# Nanobody design review: a helical site on DHAR2

A tryptophan near the C-terminus is the most distinctive residue of this site on glutathione S-transferase DHAR2, from Brassicaceae. The site is mostly helical, with a mix of aromatic, small and charged side chains, and the binder is a 126-residue nanobody (VHH). Every structure and binding outcome here is a computer prediction, based on how a model rates the interface, and none is measured.

Target sequence: MALDICVKVAVGAPDVLGDCPFSQRVLLTLEEKKLPYKTHLINVSDKPQWFLDISPEGKVPVVKLDGKWVADSDVIVGLLEEKYPEPSLKTPPEFASVGSKIFGAFVTFLKSKDANDGSEKALVDELEALENHLKTHSGPFVAGEKITAVDLSLAPKLYHLEVALGHYKNWSVPESLTSVRNYAKALFSRESFENTKAKKEIVVAGWESKVNA

Starting nanobody: QVQLVESGGGLVQAGGSLRLSCAVSGRDLSLLIIGWFRQAPGKEREFVAGILWLIDKTYVADSAKGRFTISRDNAKNSVYLQMDSLKPEDTALYYCAAMDLVVAGDYSKESAYDYWGQGTQVTVSS

Predicted starting complex, target first:
Amino acid sequence: MALDICVKVAVGAPDVLGDCPFSQRVLLTLEEKKLPYKTHLINVSDKPQWFLDISPEGKVPVVKLDGKWVADSDVIVGLLEEKYPEPSLKTPPEFASVGSKIFGAFVTFLKSKDANDGSEKALVDELEALENHLKTHSGPFVAGEKITAVDLSLAPKLYHLEVALGHYKNWSVPESLTSVRNYAKALFSRESFENTKAKKEIVVAGWESKVNA
Amino acid sequence: QVQLVESGGGLVQAGGSLRLSCAVSGRDLSLLIIGWFRQAPGKEREFVAGILWLIDKTYVADSAKGRFTISRDNAKNSVYLQMDSLKPEDTALYYCAAMDLVVAGDYSKESAYDYWGQGTQVTVSS
């Protein structure tokens, strides 16, 4: 039985998967566990009533599990691991927070209109923390040789960081952070990532209103 | 989910000071702007001050500049609004609210904020 998931539709393209990084996180989890799923594409700027009936807060992603629609990507990923424990994507607790501040620092810098507000440094500091973790631990992933939930949370965020900062700030991850760069490449080259990513122009379009707000 | 609990409201004389507190819980604050809004009787709710948690960047409405200061306490997951040189027109119900950085929106508009506290009353007597 295929799992039903509601995710964002691409801006301006009603039949194309959108750029929501939290939706992609859930899709990556489904792909890596090889769970069959069906996507329902939601126009978040003009939400249909049937969607509001199952998600009163109007947020994506939502997944139908055991007859109930569940929101929040943290909650959804946890329930998927509990219900479908094989293959395990469980991140050891000591690694669960690795890189956890990168997305906030990225969005802060992306939306910054003041070159001297410290937002770039805040992002670089968080990327350096990830660099140091990857250098001091064996394996290509945060917890070692096998991909886990923390990597699937980070992958869409690093993709958005690369695409959006490249476009809006002419900025890229410092070349000295070679472990972070290689880590991102490894994540982006996975079949699960290729099957779930939005095209770069969709990511750029998705950030446009947030950057200009 | 984000929970916000305000405290510190009360009655104060014009020219006096008051410090409001907002305890924030439920998720990582690094993705949030925390804002203070106020609503006087018969008026629309208006932006007072906000703080971008991650980099400690602050925003203060023109009506409050030079008088109100917003700050955070990382250890307590709390945001403070220090209100000095209070005027009778500052009398209002003050709300703490949270905006997710990943939404499109203006930090000075209440429509950008998805999470709200119950409010705390500030009354400034002449």

Numbering runs sequentially along each chain, with no antibody scheme applied. Each mutant is made from the baseline, meaning the best design so far, and is compared with it.

## CDR2 against target A105 and T108

The first mutant, L52W, replaces a CDR2 leucine that rests against target T108. Relative to the baseline, its predicted effect is to reduce binding. The model cannot place the mutant reliably, so there are no new contacts to read. An indole ring may be too bulky here, though that is only an inference.

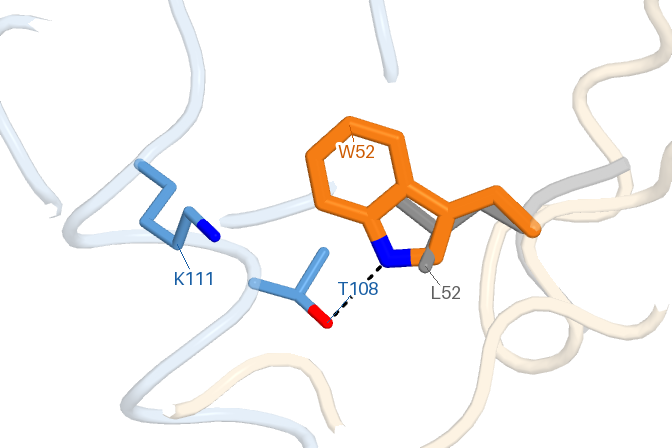
The L52W swap near target T108 and K111, with the old side chain in gray, the new one in orange and target residues in blue. In every panel, a dashed line is a polar contact in that particular model; the discussion ignores those that don't recur across predictions.

L54G removes the CDR2 side chain that lies against target A105. It leaves the nanobody a weaker binder in the prediction, with no dependable binding geometry. Glycine gives up a nonpolar contact and makes the backbone more flexible, and either could contribute.

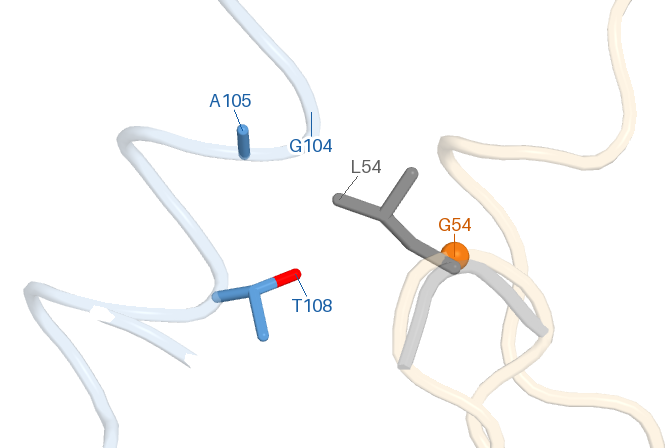
L54G laid onto the baseline pose, with target G104, A105 and T108.

## CDR3 and CDR1 around target F103

M99Q, L101V and V102D change CDR3 together. Binder M99 grazes target K111, and binder L101 makes a backbone hydrogen bond to that lysine. Binder V102 sits against target F103 and V107 and has a backbone hydrogen bond to target K210. In sum, the trio is a predicted setback, and its placement is uncertain. Putting a carboxylate against nonpolar side chains is plausibly costly, but this mutant cannot separate the three swaps.

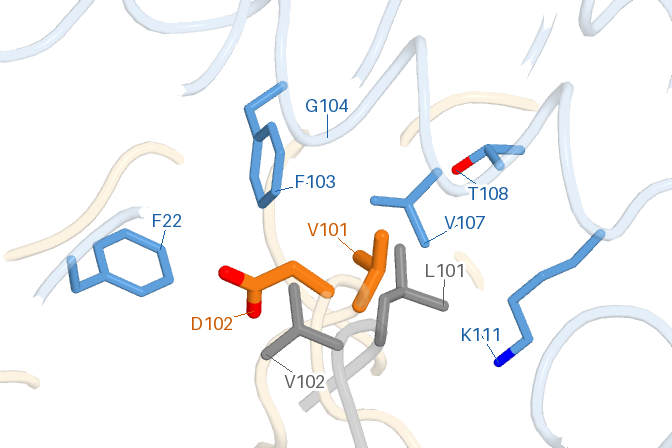
V102D and L101V with target F22, F103, G104, V107, T108 and K111.

In CDR1, L31F substitutes an aromatic ring for a leucine that contacts target F103 and G104. The model expects binding to fall and finds no trustworthy pose. A glycine leaves the target's helix backbone exposed, and a rigid ring may fit that surface less easily than leucine does.

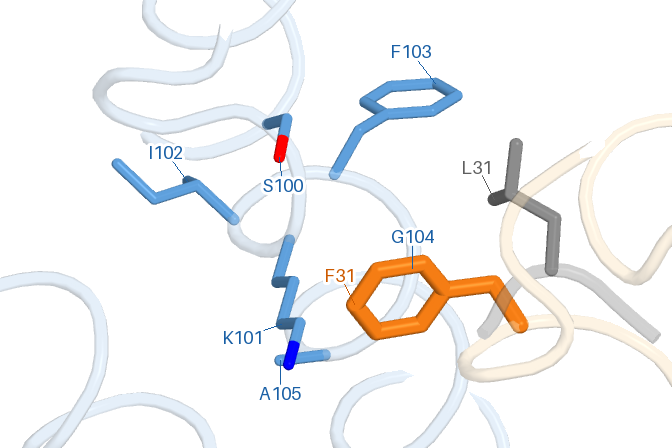
L31F beside target S100 through A105, including F103 and G104.

## The T108–K111 helix and the target's C-terminus

L52Y puts tyrosine in place of the binder leucine touching target T108. On this prediction, the swap would make binding weaker. No clear pose emerges, so contacts cannot say why tyrosine fares poorly among the starting design's other residues.

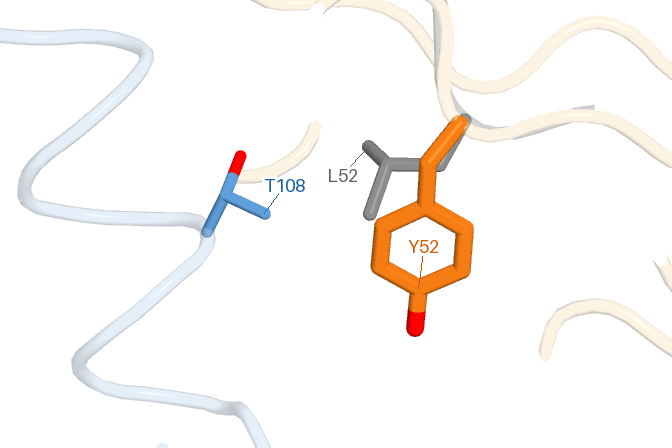
L52Y next to target T108.

The next mutant spans all three loops with S30Y, L54F and A104E. Binder S30 brushes target K101 and G104, binder L54 meets target A105, and binder A104 lies against target S209 and K210. The computed effect of the combination is to reduce binding, and the complex has no settled arrangement. All three side chains grow, so crowding is possible, but no single swap can be blamed.

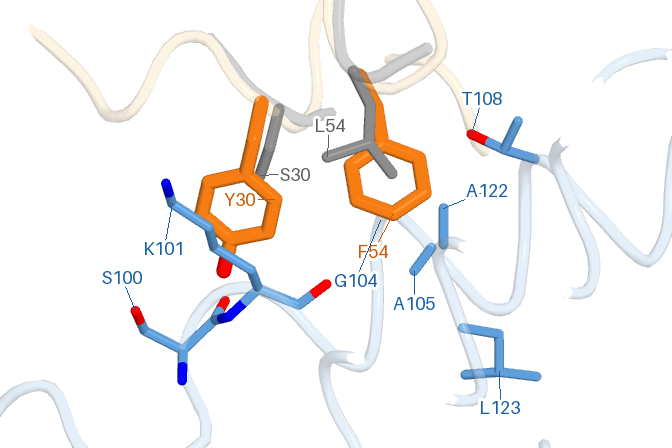
L54F and S30Y overlaid on the baseline pose, among target residues including K101, G104, A105 and A122.

M99Q, now taken alone, alters the CDR3 methionine that only skims target K111. It leaves a design predicted to bind more weakly, again without a reliable pose. So light a contact hardly explains the loss. Methionine may support the loop's shape in a way that polar glutamine cannot.

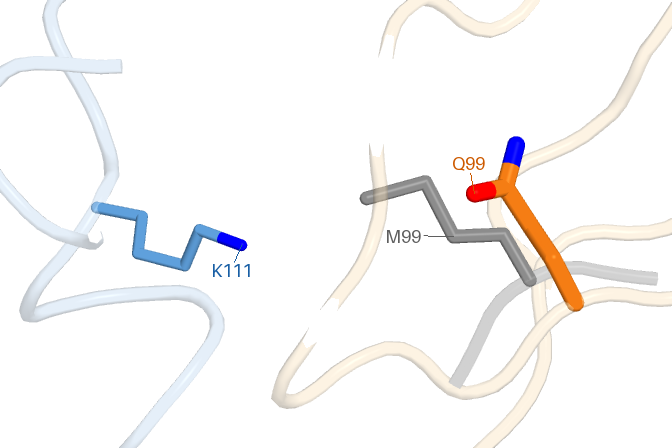
M99Q near target K111.

L52A trims the binder leucine at target T108 to a methyl group. The computed verdict is a setback, and the new contacts cannot be assigned. With alanine, tyrosine and tryptophan all behind leucine, the starting design seems to need a particular fit here that neither shrinking nor enlarging the residue preserves.

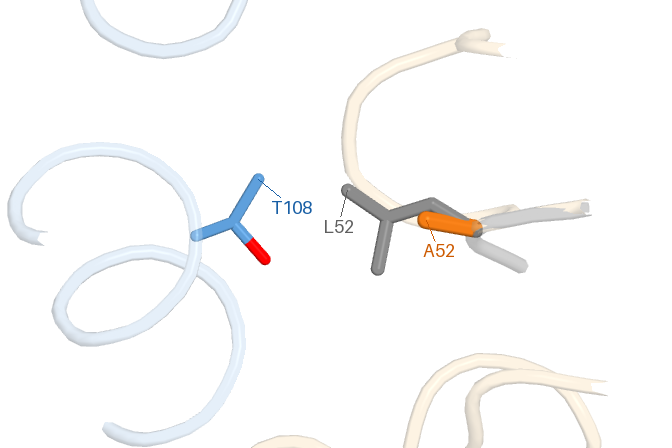
L52A superimposed on the baseline pose beside target T108.

G105F adds a ring to CDR3 where a glycine has only a glancing contact with A213, the target's terminal residue. Binding is expected to fall, and the model does not settle on a placement. The loop may depend on backbone angles that favor glycine, or it may lack room for phenylalanine.

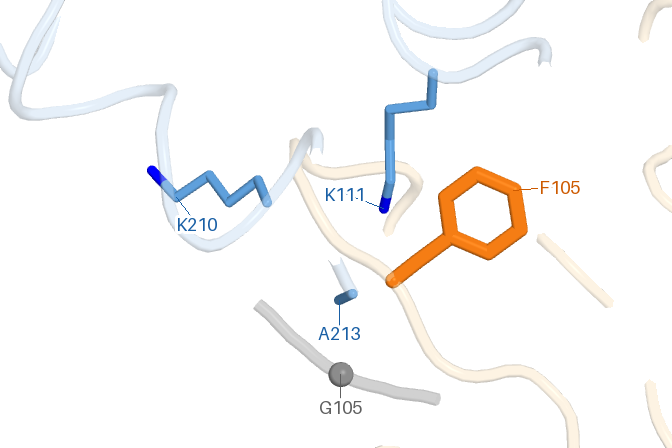
G105F laid onto the baseline pose, with target K111, K210 and A213.

## CDR1 and its neighbors around target G104

I33L moves a side-chain branch at a CDR1 position that has no persistent contact with the target. On this prediction, it would make binding stronger, and the mutant becomes the baseline.

Binder L33 has no persistent contact either. Elsewhere, binder K57 now nestles against its salt-bridge partner, target D117. Binder Q1 loses its hydrogen bond to target E57, and binder A104 no longer rests on target S209. These shifts do not clearly explain the gain, which may come from a change in how the loops sit.

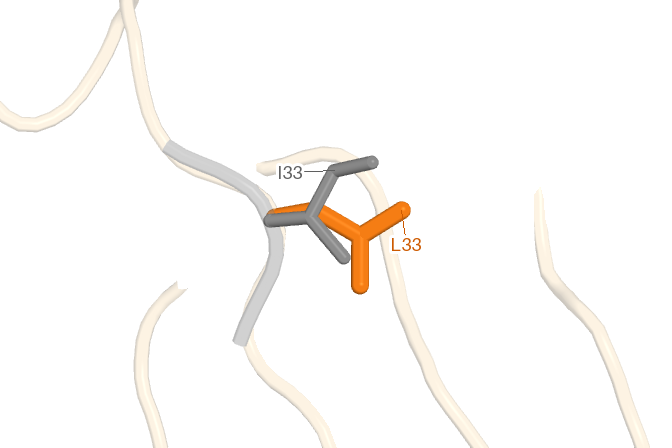
I33L, with no target residue close enough to be drawn.

L31H, V102L and A104D are then made together. In the new baseline, binder L31 lies against target F103 and G104, while binder V102 touches target F103 and keeps its backbone hydrogen bond to target K210. Binder A104 has a backbone hydrogen bond to target K111. The modelled effect of the three swaps is to reduce binding.

Binder H31 only grazes target G104, binder L102 reaches target F22, F103, V107 and W207, and binder D104 hydrogen-bonds to target S209. The packing of binder K57 against target D117 is lost. The wider nonpolar contact at binder position 102 looks useful, so the cost may lie with the histidine or aspartate, but none of the swaps is isolated.

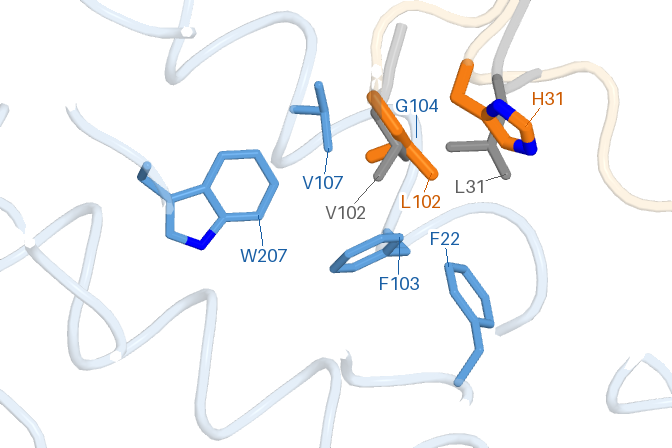
V102L and L31H with target F22, F103, G104, V107 and W207.

L31F is tried on the I33L background, again replacing the leucine that meets target F103 and G104. It leaves the nanobody a far weaker predicted binder, with no credible pose. Losing on two backgrounds suggests that the ring itself is a poor match for this spot.

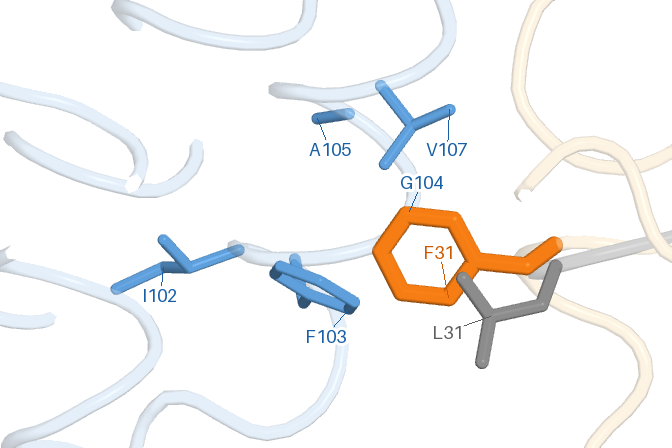
L31F overlaid on the baseline pose, with target I102, F103, G104, A105 and V107.

Another mutant combines D28S, L31W and L54I. Binder D28 has no lasting target contact, binder L31 covers target F103 and G104, and binder L54 touches target A105. The prediction amounts to a large setback, and the binding geometry is unresolved. Tryptophan could share the difficulty of phenylalanine at binder position 31, although the other two swaps may also contribute.

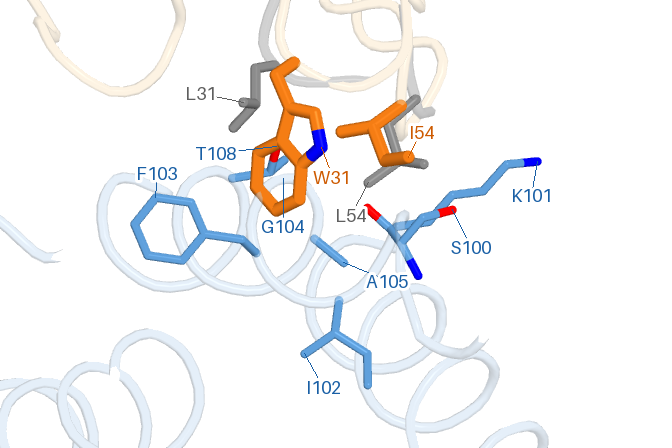
L31W and L54I laid onto the baseline pose, with target S100 through A105 and T108.

L54H brings an imidazole to the CDR2 position where leucine meets target A105. The model expects binding to fall sharply and offers no firm placement. The methyl group of alanine gives histidine's polar ring nothing to hydrogen-bond with. Taken with L54G, this suggests that the position needs a nonpolar side chain of about leucine's shape.

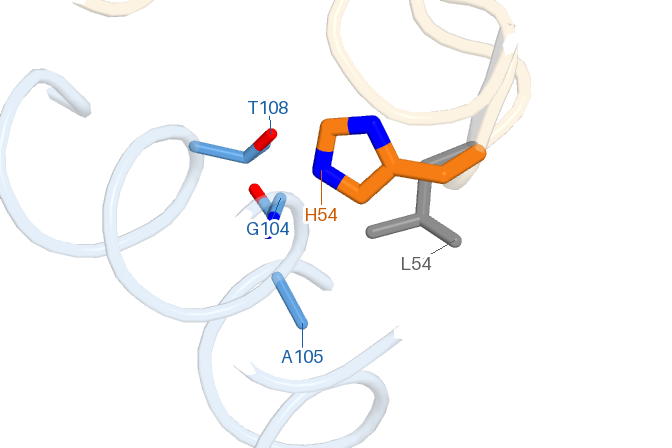
L54H superimposed on the baseline pose, with target G104, A105 and T108.

R27Y, L31G and L52Y arrive in one mutant. In the baseline, binder R27 lies against target D74 and forms a salt bridge with it. Binder L31 contacts target F103 and G104, and binder L52 now only brushes target T108. On this prediction, the set would make binding stronger, and all three swaps join I33L in the baseline.

Binder Y27 has no stable contact in this mutant, and binder G31 just skims target G104. In CDR2, Y52 presses against target T108, and L54 gains a contact with target A122. Since L52Y alone loses on the starting design, either its effect depends on its surroundings or the other swaps outweigh it. One possibility is that removing the side chain at binder position 31 lets the nanobody settle in a way that accommodates the tyrosine.

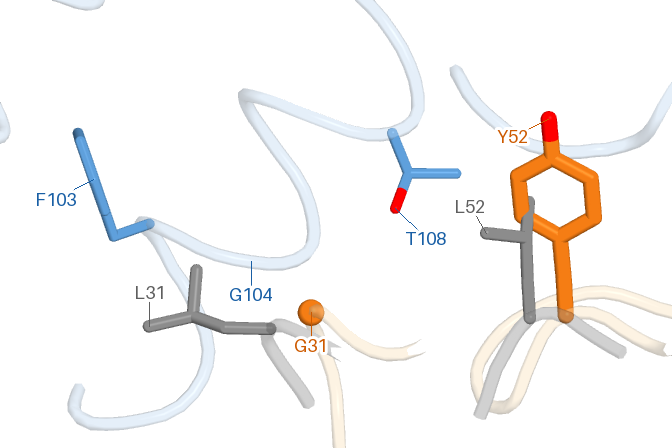
L31G and L52Y with target F103, G104 and T108.

## CDR3 near target V107

V102Y replaces a CDR3 valine that, in this baseline, rests against target V107. Its predicted effect is to improve binding greatly, and the swap is kept.

Binder Y102 contacts target P21, F22, F103, W207 and K210, reaching a largely aromatic cluster assembled from distant parts of the target chain. A tyrosine ring probably covers these rings and the lysine's hydrocarbon stem better than the short valine can. No hydrogen bond is seen for its hydroxyl, so packing is the likelier explanation. Leucine reaches part of the same cluster in an earlier, losing mutant, but there two other swaps obscure its effect.

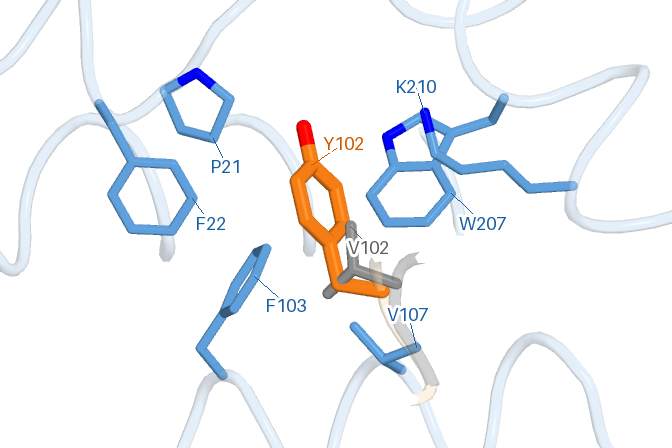
V102Y with target P21, F22, F103, V107, W207 and K210.

## The whole interface

The best design carries R27Y, L31G, I33L, L52Y and V102Y. It is predicted to bind far better than the starting nanobody, and the model is confident of its interface.

Final nanobody: QVQLVESGGGLVQAGGSLRLSCAVSGYDLSGLLIGWFRQAPGKEREFVAGIYWLIDKTYVADSAKGRFTISRDNAKNSVYLQMDSLKPEDTALYYCAAMDLYVAGDYSKESAYDYWGQGTQVTVSS

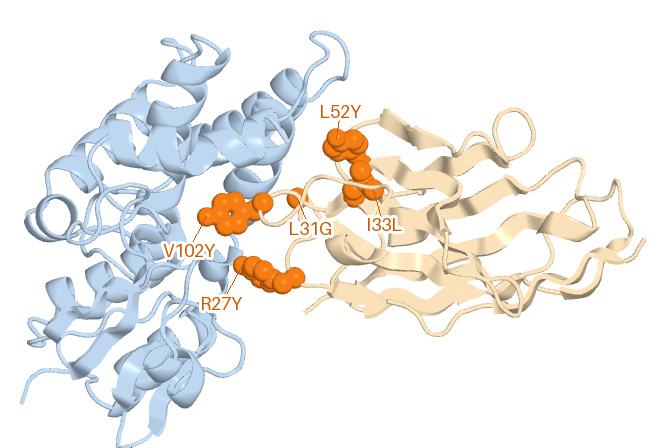
The whole final complex, with the target in pale blue, the binder in pale orange and the side chains that differ from the start as orange spheres.

The predictions most clearly favor tyrosine at binder position 102, set against target W207 and the neighboring P21, F22, F103 and K210. Nearby, binder L101 lies on target T108, and both L101 and binder A104 make backbone hydrogen bonds to target K111. Binder M99 and G105 are worth retaining despite their faint contacts, since the single swap tried at each lowers predicted binding.

In CDR2, the favored arrangement keeps the nonpolar L54 against target A105 and A122, I55 against target T108, D117 and S119, and the positive K57 paired with target D117. The last two binder positions are never varied, so their importance is inferred from contacts alone. Binder Y52 on target T108 is supported only in company with binder Y27 and G31, and the three are best carried together. In the final complex, Y27 hydrogen-bonds to the backbone of target A96 and leans on target S100, while binder S30 meets target K101. Leucine is preferred to isoleucine at binder position 33, apparently for an indirect reason.

The predictions argue against a bulky ring at binder position 31, glycine or histidine at 54, and changing 52 alone in the starting design. Acidic residues at binder positions 102 and 104 appear only in losing combinations, which is weaker grounds for avoiding them. Overall, the model favors an aromatic side chain at the target's W207 cluster, little bulk opposite target G104, and leucine over target A105.